Designing a minibinder against an ANR family transcriptional regulator

The target is an ANR family transcriptional regulator from Morganellaceae, or possibly one domain of it: MSFIHYAKTASIAERKGLFVEAYKNWLEAVRFARKDVNRRWAECRADYCLKSSGGRRVQVNSPTI

The starting binder has 90 residues: SLSDEERIEILAERMAKYALSQGIDPQEVFLNADISDPEKVIEVAKKFAPSKKDAATLERLMRRILKESGDEEKLFAVLGMIAQKAKALQ

Structure prediction before any mutation:
Amino acid sequence: MSFIHYAKTASIAERKGLFVEAYKNWLEAVRFARKDVNRRWAECRADYCLKSSGGRRVQVNSPTI
Amino acid sequence: SLSDEERIEILAERMAKYALSQGIDPQEVFLNADISDPEKVIEVAKKFAPSKKDAATLERLMRRILKESGDEEKLFAVLGMIAQKAKALQ
């Protein structure tokens, strides 16, 4: 599996409002990103999806990236 | 002389400015794109080119990257760069 595969899957889920599924796939995209700009994009989207899935008070994990 | 990376960065800056001038959010457009197809990635990026000359230059650079590296993630990075630069300009 590649960054592109996970980013596409996450994007589709996010557009459908399936934020838990999108979050999981954006995190996989982060793991496979080889370019910093791609990793940062996926992290930004993962953070958004996590907040959207859990509501308020979700602390995004400290970047271990 | 400018490297391919420097040319891409200049184009991405102009494309981000163009998108903002048109009221377009690049992240939203890219979320709807078929990013698993390199041809579709190139065509989506070209939609943000403010001129036919910029579109042709961008396509030539992206096709060179694909041909020389086979690395589709580098093509996706062009889209990510446009989105990042647009966010920085807001």

The target site is mostly helical. It offers nonpolar and aromatic side chains, including F3, I4, W26, V37, W41 and Y48, and positive charges, including K8, R15, R45 and the loop residues R34 and K35.

All structures and outcomes here come from computation, not experiment. Each round edits the parent, meaning the best design so far.

What do F76W/A77V do in binder helix 5, when the start has no reliable pose from which to read contacts? The variant scores below the start and is dropped. It also lacks a dependable pose, so contacts cannot explain the difference.

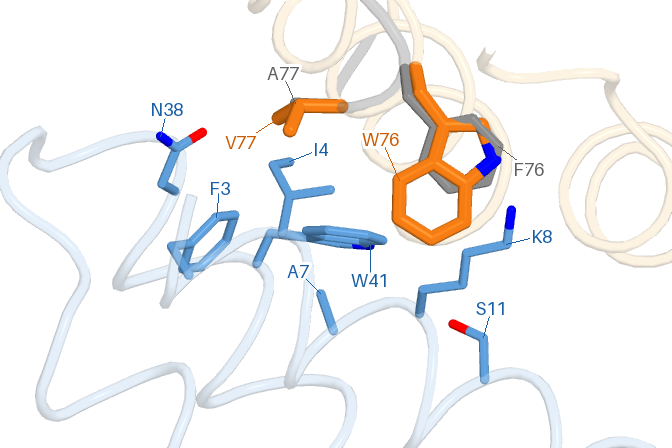
F76W/A77V near target F3, I4 and W41, with old side chains gray, new ones orange and target residues blue. Here and below, any dashes link polar atoms that lie close in one sampled model; the text counts only contacts that most of the models share.

How does the same unplaced start respond to Q27D/L31R/D37S/Q84L, spread over helix 2, a loop and helix 5? The variant comes out far ahead in the prediction and becomes the parent. In helix 2, D27 hydrogen-bonds to target W41, and R31 lies against target E14, R45 and Y48. In helix 5, L84 meets target V37, R40 and W41, while S37 in the loop makes no lasting contact. Leucine plausibly suits that largely nonpolar patch better than glutamine, though no single edit can take the credit.

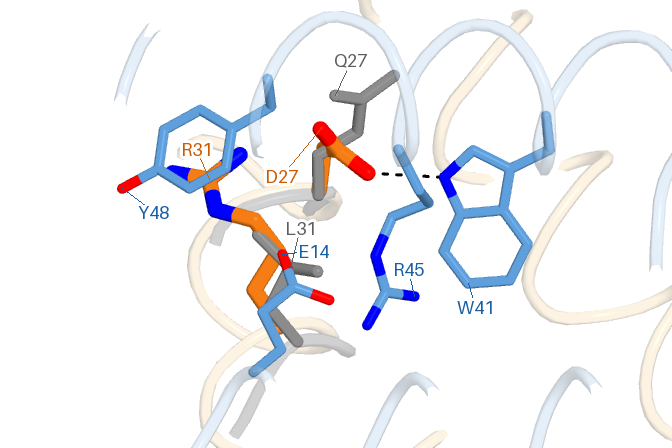
Q27D/L31R with target E14, W41, R45 and Y48.

In helix 5, E72 touches target I4 and forms a salt bridge with K8, while E73 pairs with target R34 and hydrogen-bonds to N38 and the target loop's backbone. What follows from E72Y/E73R? The predicted effect is strongly negative. No reliable pose remains, probably because two charge pairs vanish and arginine faces an already positive loop.

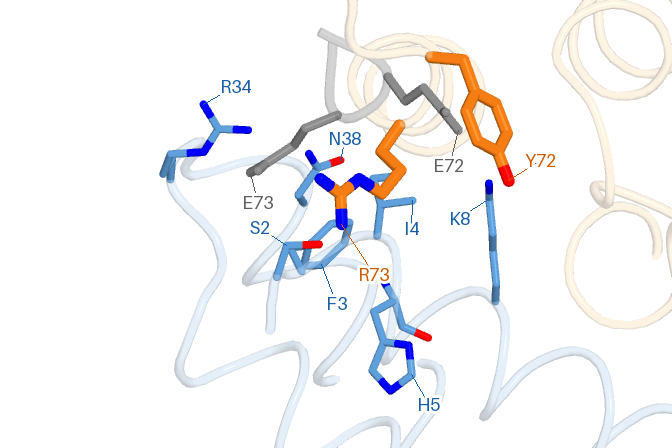
E72Y/E73R with target I4, K8, R34 and N38.

What about E72W/E73S/L79F, which replaces the same glutamates and a helix 5 leucine resting on target W41? This scores far below the parent. The binder again cannot be placed with confidence, this time without added positive charge, which suggests that losing the acids may itself be costly.

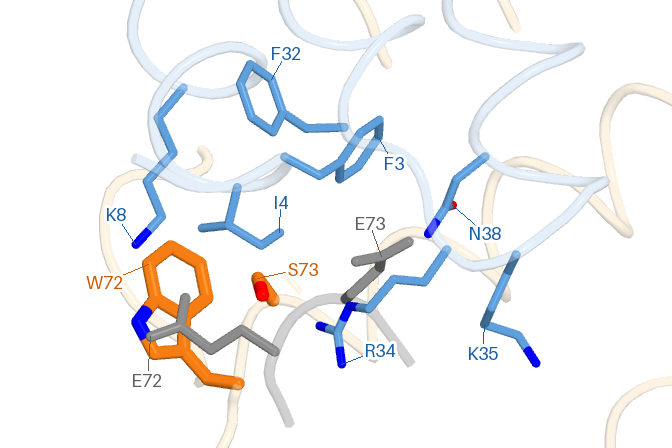
E72W/E73S with target I4, K8, R34 and N38.

F30 in helix 2 leans on target W41, and A77 in helix 5 sits against target K35, its backbone bonded to target N38. How does F30A/A77R fare? It comes out far behind in the prediction. The binder docks differently, with A30 against target W41 and C44, and R77 reaching target F3, N38 and W41. Losing a ring, crowding a small position, or both may undo the earlier fit.

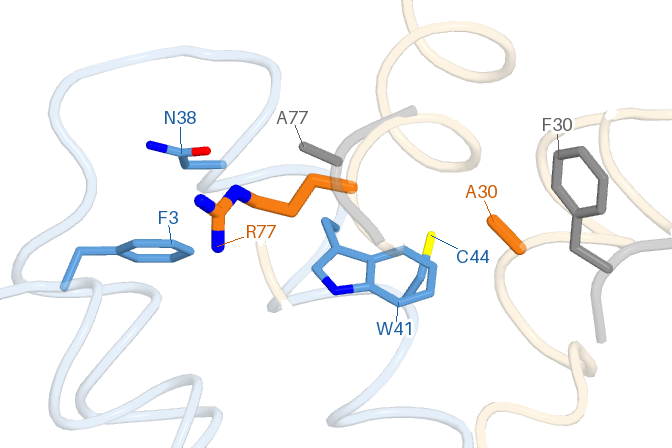
F30A/A77R with target F3, N38, W41 and C44.

E73 and A77 both engage target K35 and N38, so what happens with E73M/A77Q? The variant scores far below the parent. The pose shifts, neither new residue holds a contact, and binder A83 and L84 leave target W41. The original pair probably helps keep helix 5 aligned.

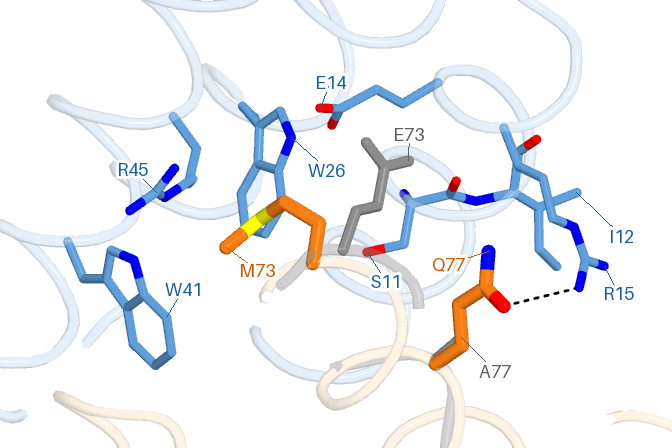
E73M/A77Q with target R15, W26, W41 and R45.

N32 in helix 2 only grazes target R15, as G80 in helix 5 does target V37 and W41. Where does N32A/G80V land? It scores below the parent. V80 now presses on both neighbors, and D27 trades its bond to target W41 for a salt bridge with target R45. However, R31 loses target R45 and F76 loses target A7, so branched valine may nudge the surrounding interface out of place.

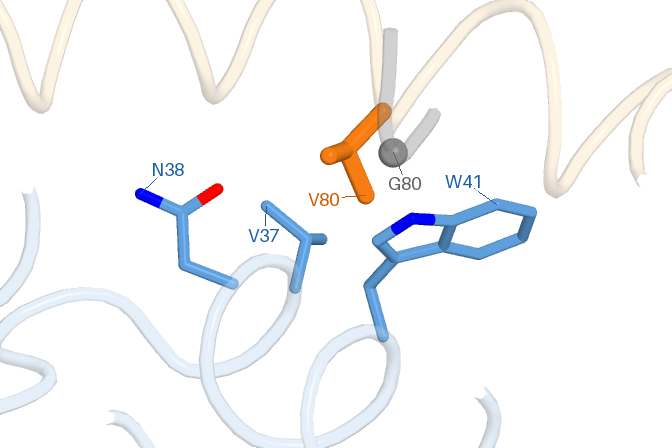
G80V with target V37, N38 and W41.

What does N32Q/A33W/E73Y do? Besides N32, it changes loop residue A33, whose backbone bonds to target R15, and the glutamate paired with target R34. The predicted effect is large and negative. No dependable pose emerges. Losing E73 is again a likely cause, though a bulky tryptophan in the loop could contribute.

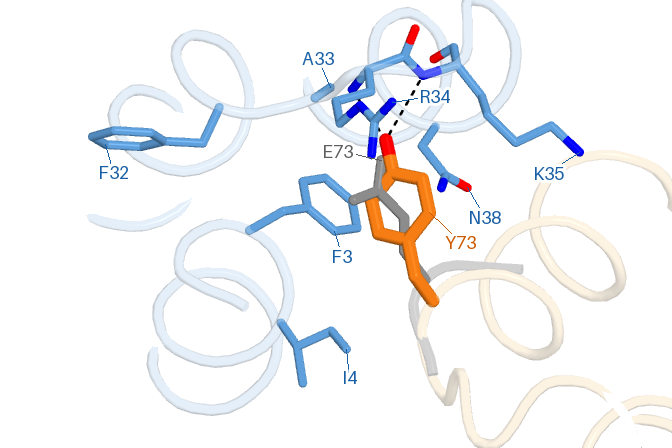
E73Y with target F3, R34, K35 and N38.

R7 in helix 1 has no lasting contact, whereas L84 covers target V37, R40 and W41. How does R7Q/L84M compare? It comes out behind in the prediction. Q7 stays uninvolved, and M84 touches target W41 and C44 but gives up V37 and R40. A branched side chain seems to fill this patch better than flexible methionine.

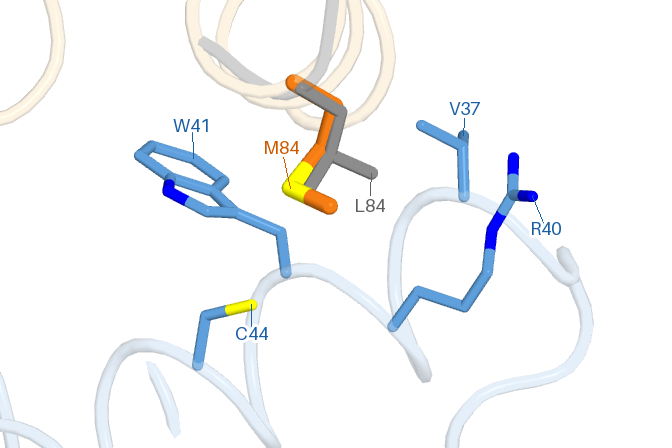
L84M with target V37, R40, W41 and C44.

In the binder loop, D34 pairs with target R15 and I35 touches target S11. In helix 5, F76 nestles among target F3, I4, A7, W26 and W41. What comes of D34Y/I35K/F76W? It scores far below the parent, with no trustworthy pose. Tryptophan may be too large here, consistent with the first round, but the lost salt bridge and added positive charge could also be responsible.

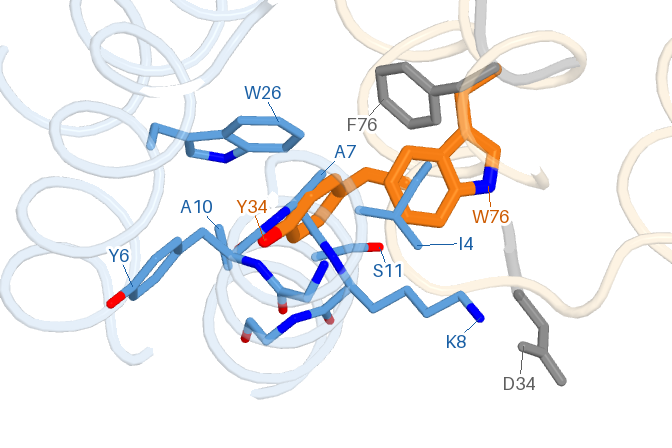
D34Y/F76W with target I4, A7, K8, S11 and W26.

K74 in helix 5 brushes target K35, and L84 still covers target V37, R40 and W41. What is the effect of K74E/L84I? The predicted effect is positive, and the variant becomes the parent. E74 forms a salt bridge with target K35, while I84 keeps leucine's partners. D27 moves from target W41 to R45 and Y48, and R31 loses target E14 and R45. Turning like charges into an opposite pair is the likeliest benefit, although it is not tested alone.

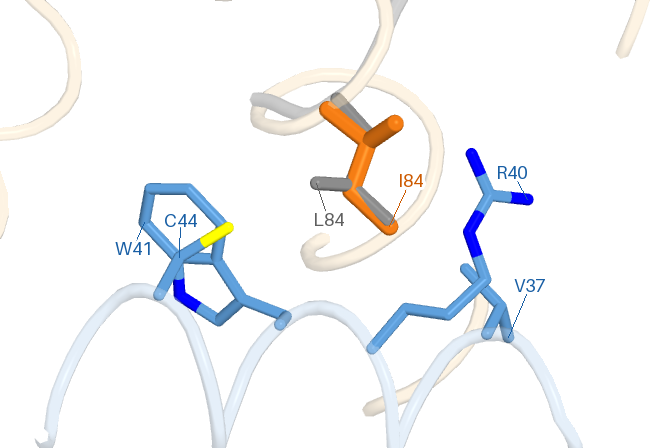
L84I with target V37, R40, W41 and C44.

In helix 2, P26 skims target W41 and R45, F30 rests on both, and E28 hydrogen-bonds to target Y48. How does P26A/E28K/F30Y turn out? It falls far behind in the prediction. A26 and K28 hold no contacts, Y30 makes only glancing ones, and D27 and R31 each lose some. The added hydroxyl, or a lysine near this positive surface, may loosen helix 2.

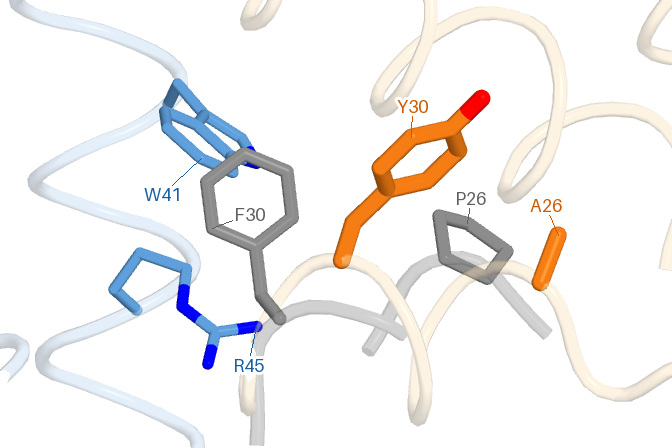
P26A/F30Y with target W41 and R45.

G80, A83 and I84 line the face of helix 5 that meets target W41, with glycine only just reaching it. What does G80A/A83M/I84L bring? It scores above the parent and replaces it. A80 settles against target V37 and W41, and M83 and L84 keep their predecessors' partners. F30 gains target W26, while K87 leaves target W41. Alanine's methyl group may fill a gap too tight for valine, though the other edits could share the credit.

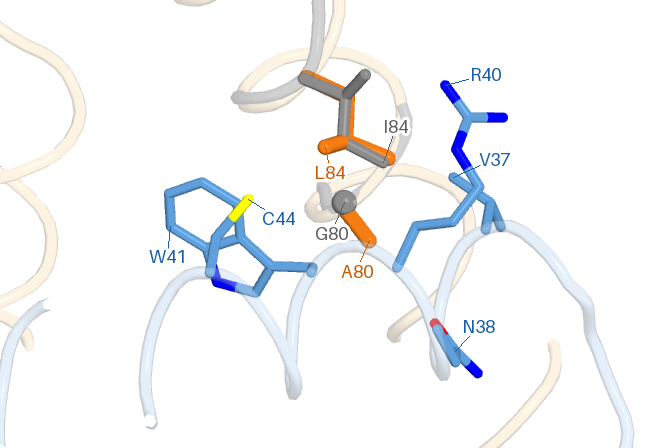
G80A/I84L with target V37, R40 and W41.

R31 now lies on target F19 and Y48, A80 on target V37 and W41, and K87 in helix 5 on target C44. What about R31V/A80M/K87F? The predicted effect is strongly negative. V31 makes only a backbone bond to target R15, M80 additionally reaches target N38, and F87 finds no steady partner. D27 and E28 both lose target Y48, suggesting that helix 2 has slipped from that ring.

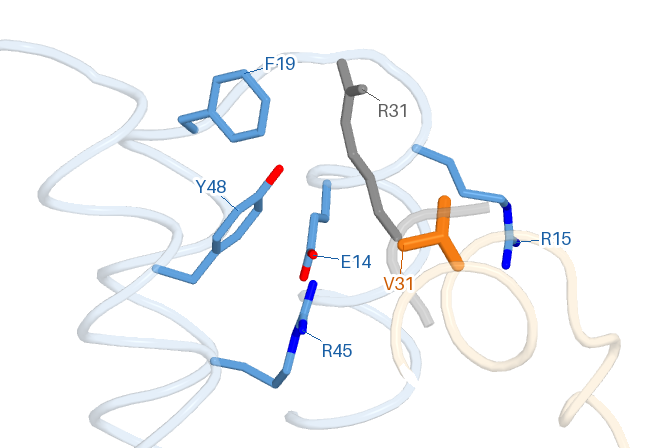
R31V with target R15, F19 and Y48.

F30 sits among target W26, W41 and R45, with A80 and K87 placed as before. Where does F30R/A80V/K87R lead? It scores far below the parent. R30 loses target W26 and brings its charge close to target R45, a likely repulsion. V80 keeps alanine's partners and R87 hardly reaches target C44. Contacts from D27 and E28 to target Y48 disappear, as does E74's salt bridge.

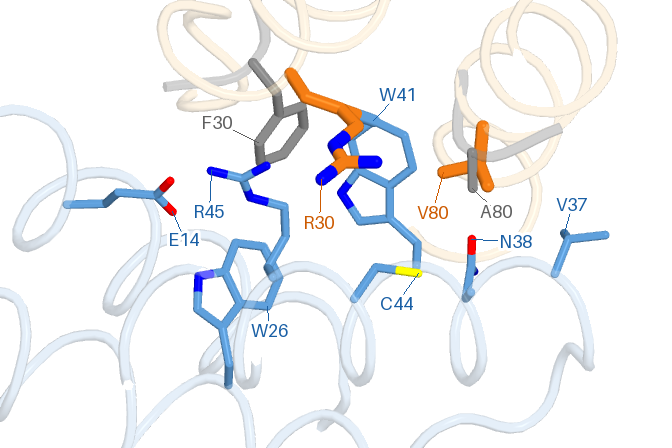
F30R/A80V with target W26, V37, W41 and R45.

The backbone of A33 bonds to target R15, and both loop residue D71 and E73 pair with target R34. How does A33N/D71W/E73D do? It comes out behind in the prediction. N33 only grazes target S11 and R15, and W71 turns to target I4 and K8, while E72 loses its salt bridge and E28 and R31 leave target Y48. D73 loses target F3 but still pairs with target R34. That retained charge may explain why the setback is smaller than in other rounds that replace E73.

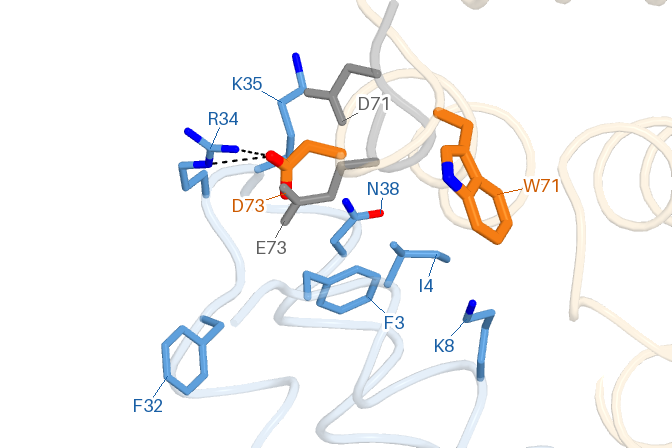
D71W/E73D with target I4, K8, R34 and N38.

The best design comes from the G80A/A83M/I84L round and carries Q27D/L31R/D37S/K74E/G80A/A83M/Q84L overall. It scores far above the start and has a confidently predicted interface.

Its sequence is: SLSDEERIEILAERMAKYALSQGIDPDEVFRNADISSPEKVIEVAKKFAPSKKDAATLERLMRRILKESGDEEELFAVLAMIMLKAKALQ

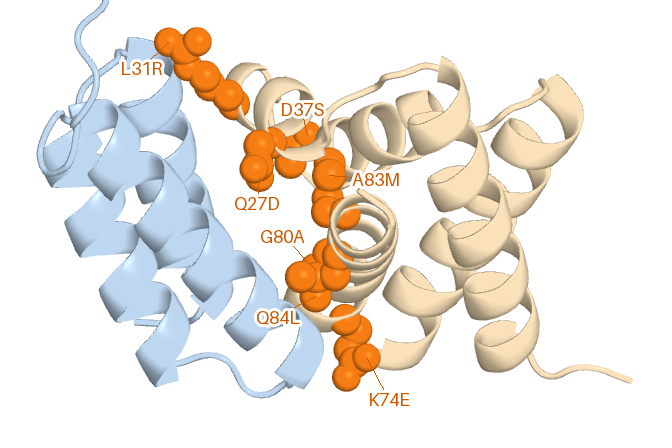
The final complex, with the target pale blue, the binder pale orange and side chains that differ from the start as orange spheres.

Against this target, the predictions favor acidic binder residues facing the positive charges: D71 and E73 at target R34, E72 at target K8, E74 at target K35 and D27 at target R45. Around target W41 they favor nonpolar side chains, with phenylalanine at binder positions 30 and 76, small alanine at 77 and 80, methionine tolerated at 83, and leucine or isoleucine at 84. They also favor keeping binder D27, E28 and R31 against target Y48.

Because the edits come in groups, the cautions are inferences. The predictions argue against removing the acid at binder position 73, adding positive charge at 28 or 30, placing tryptophan at 76, and going larger than alanine at 77 or 80.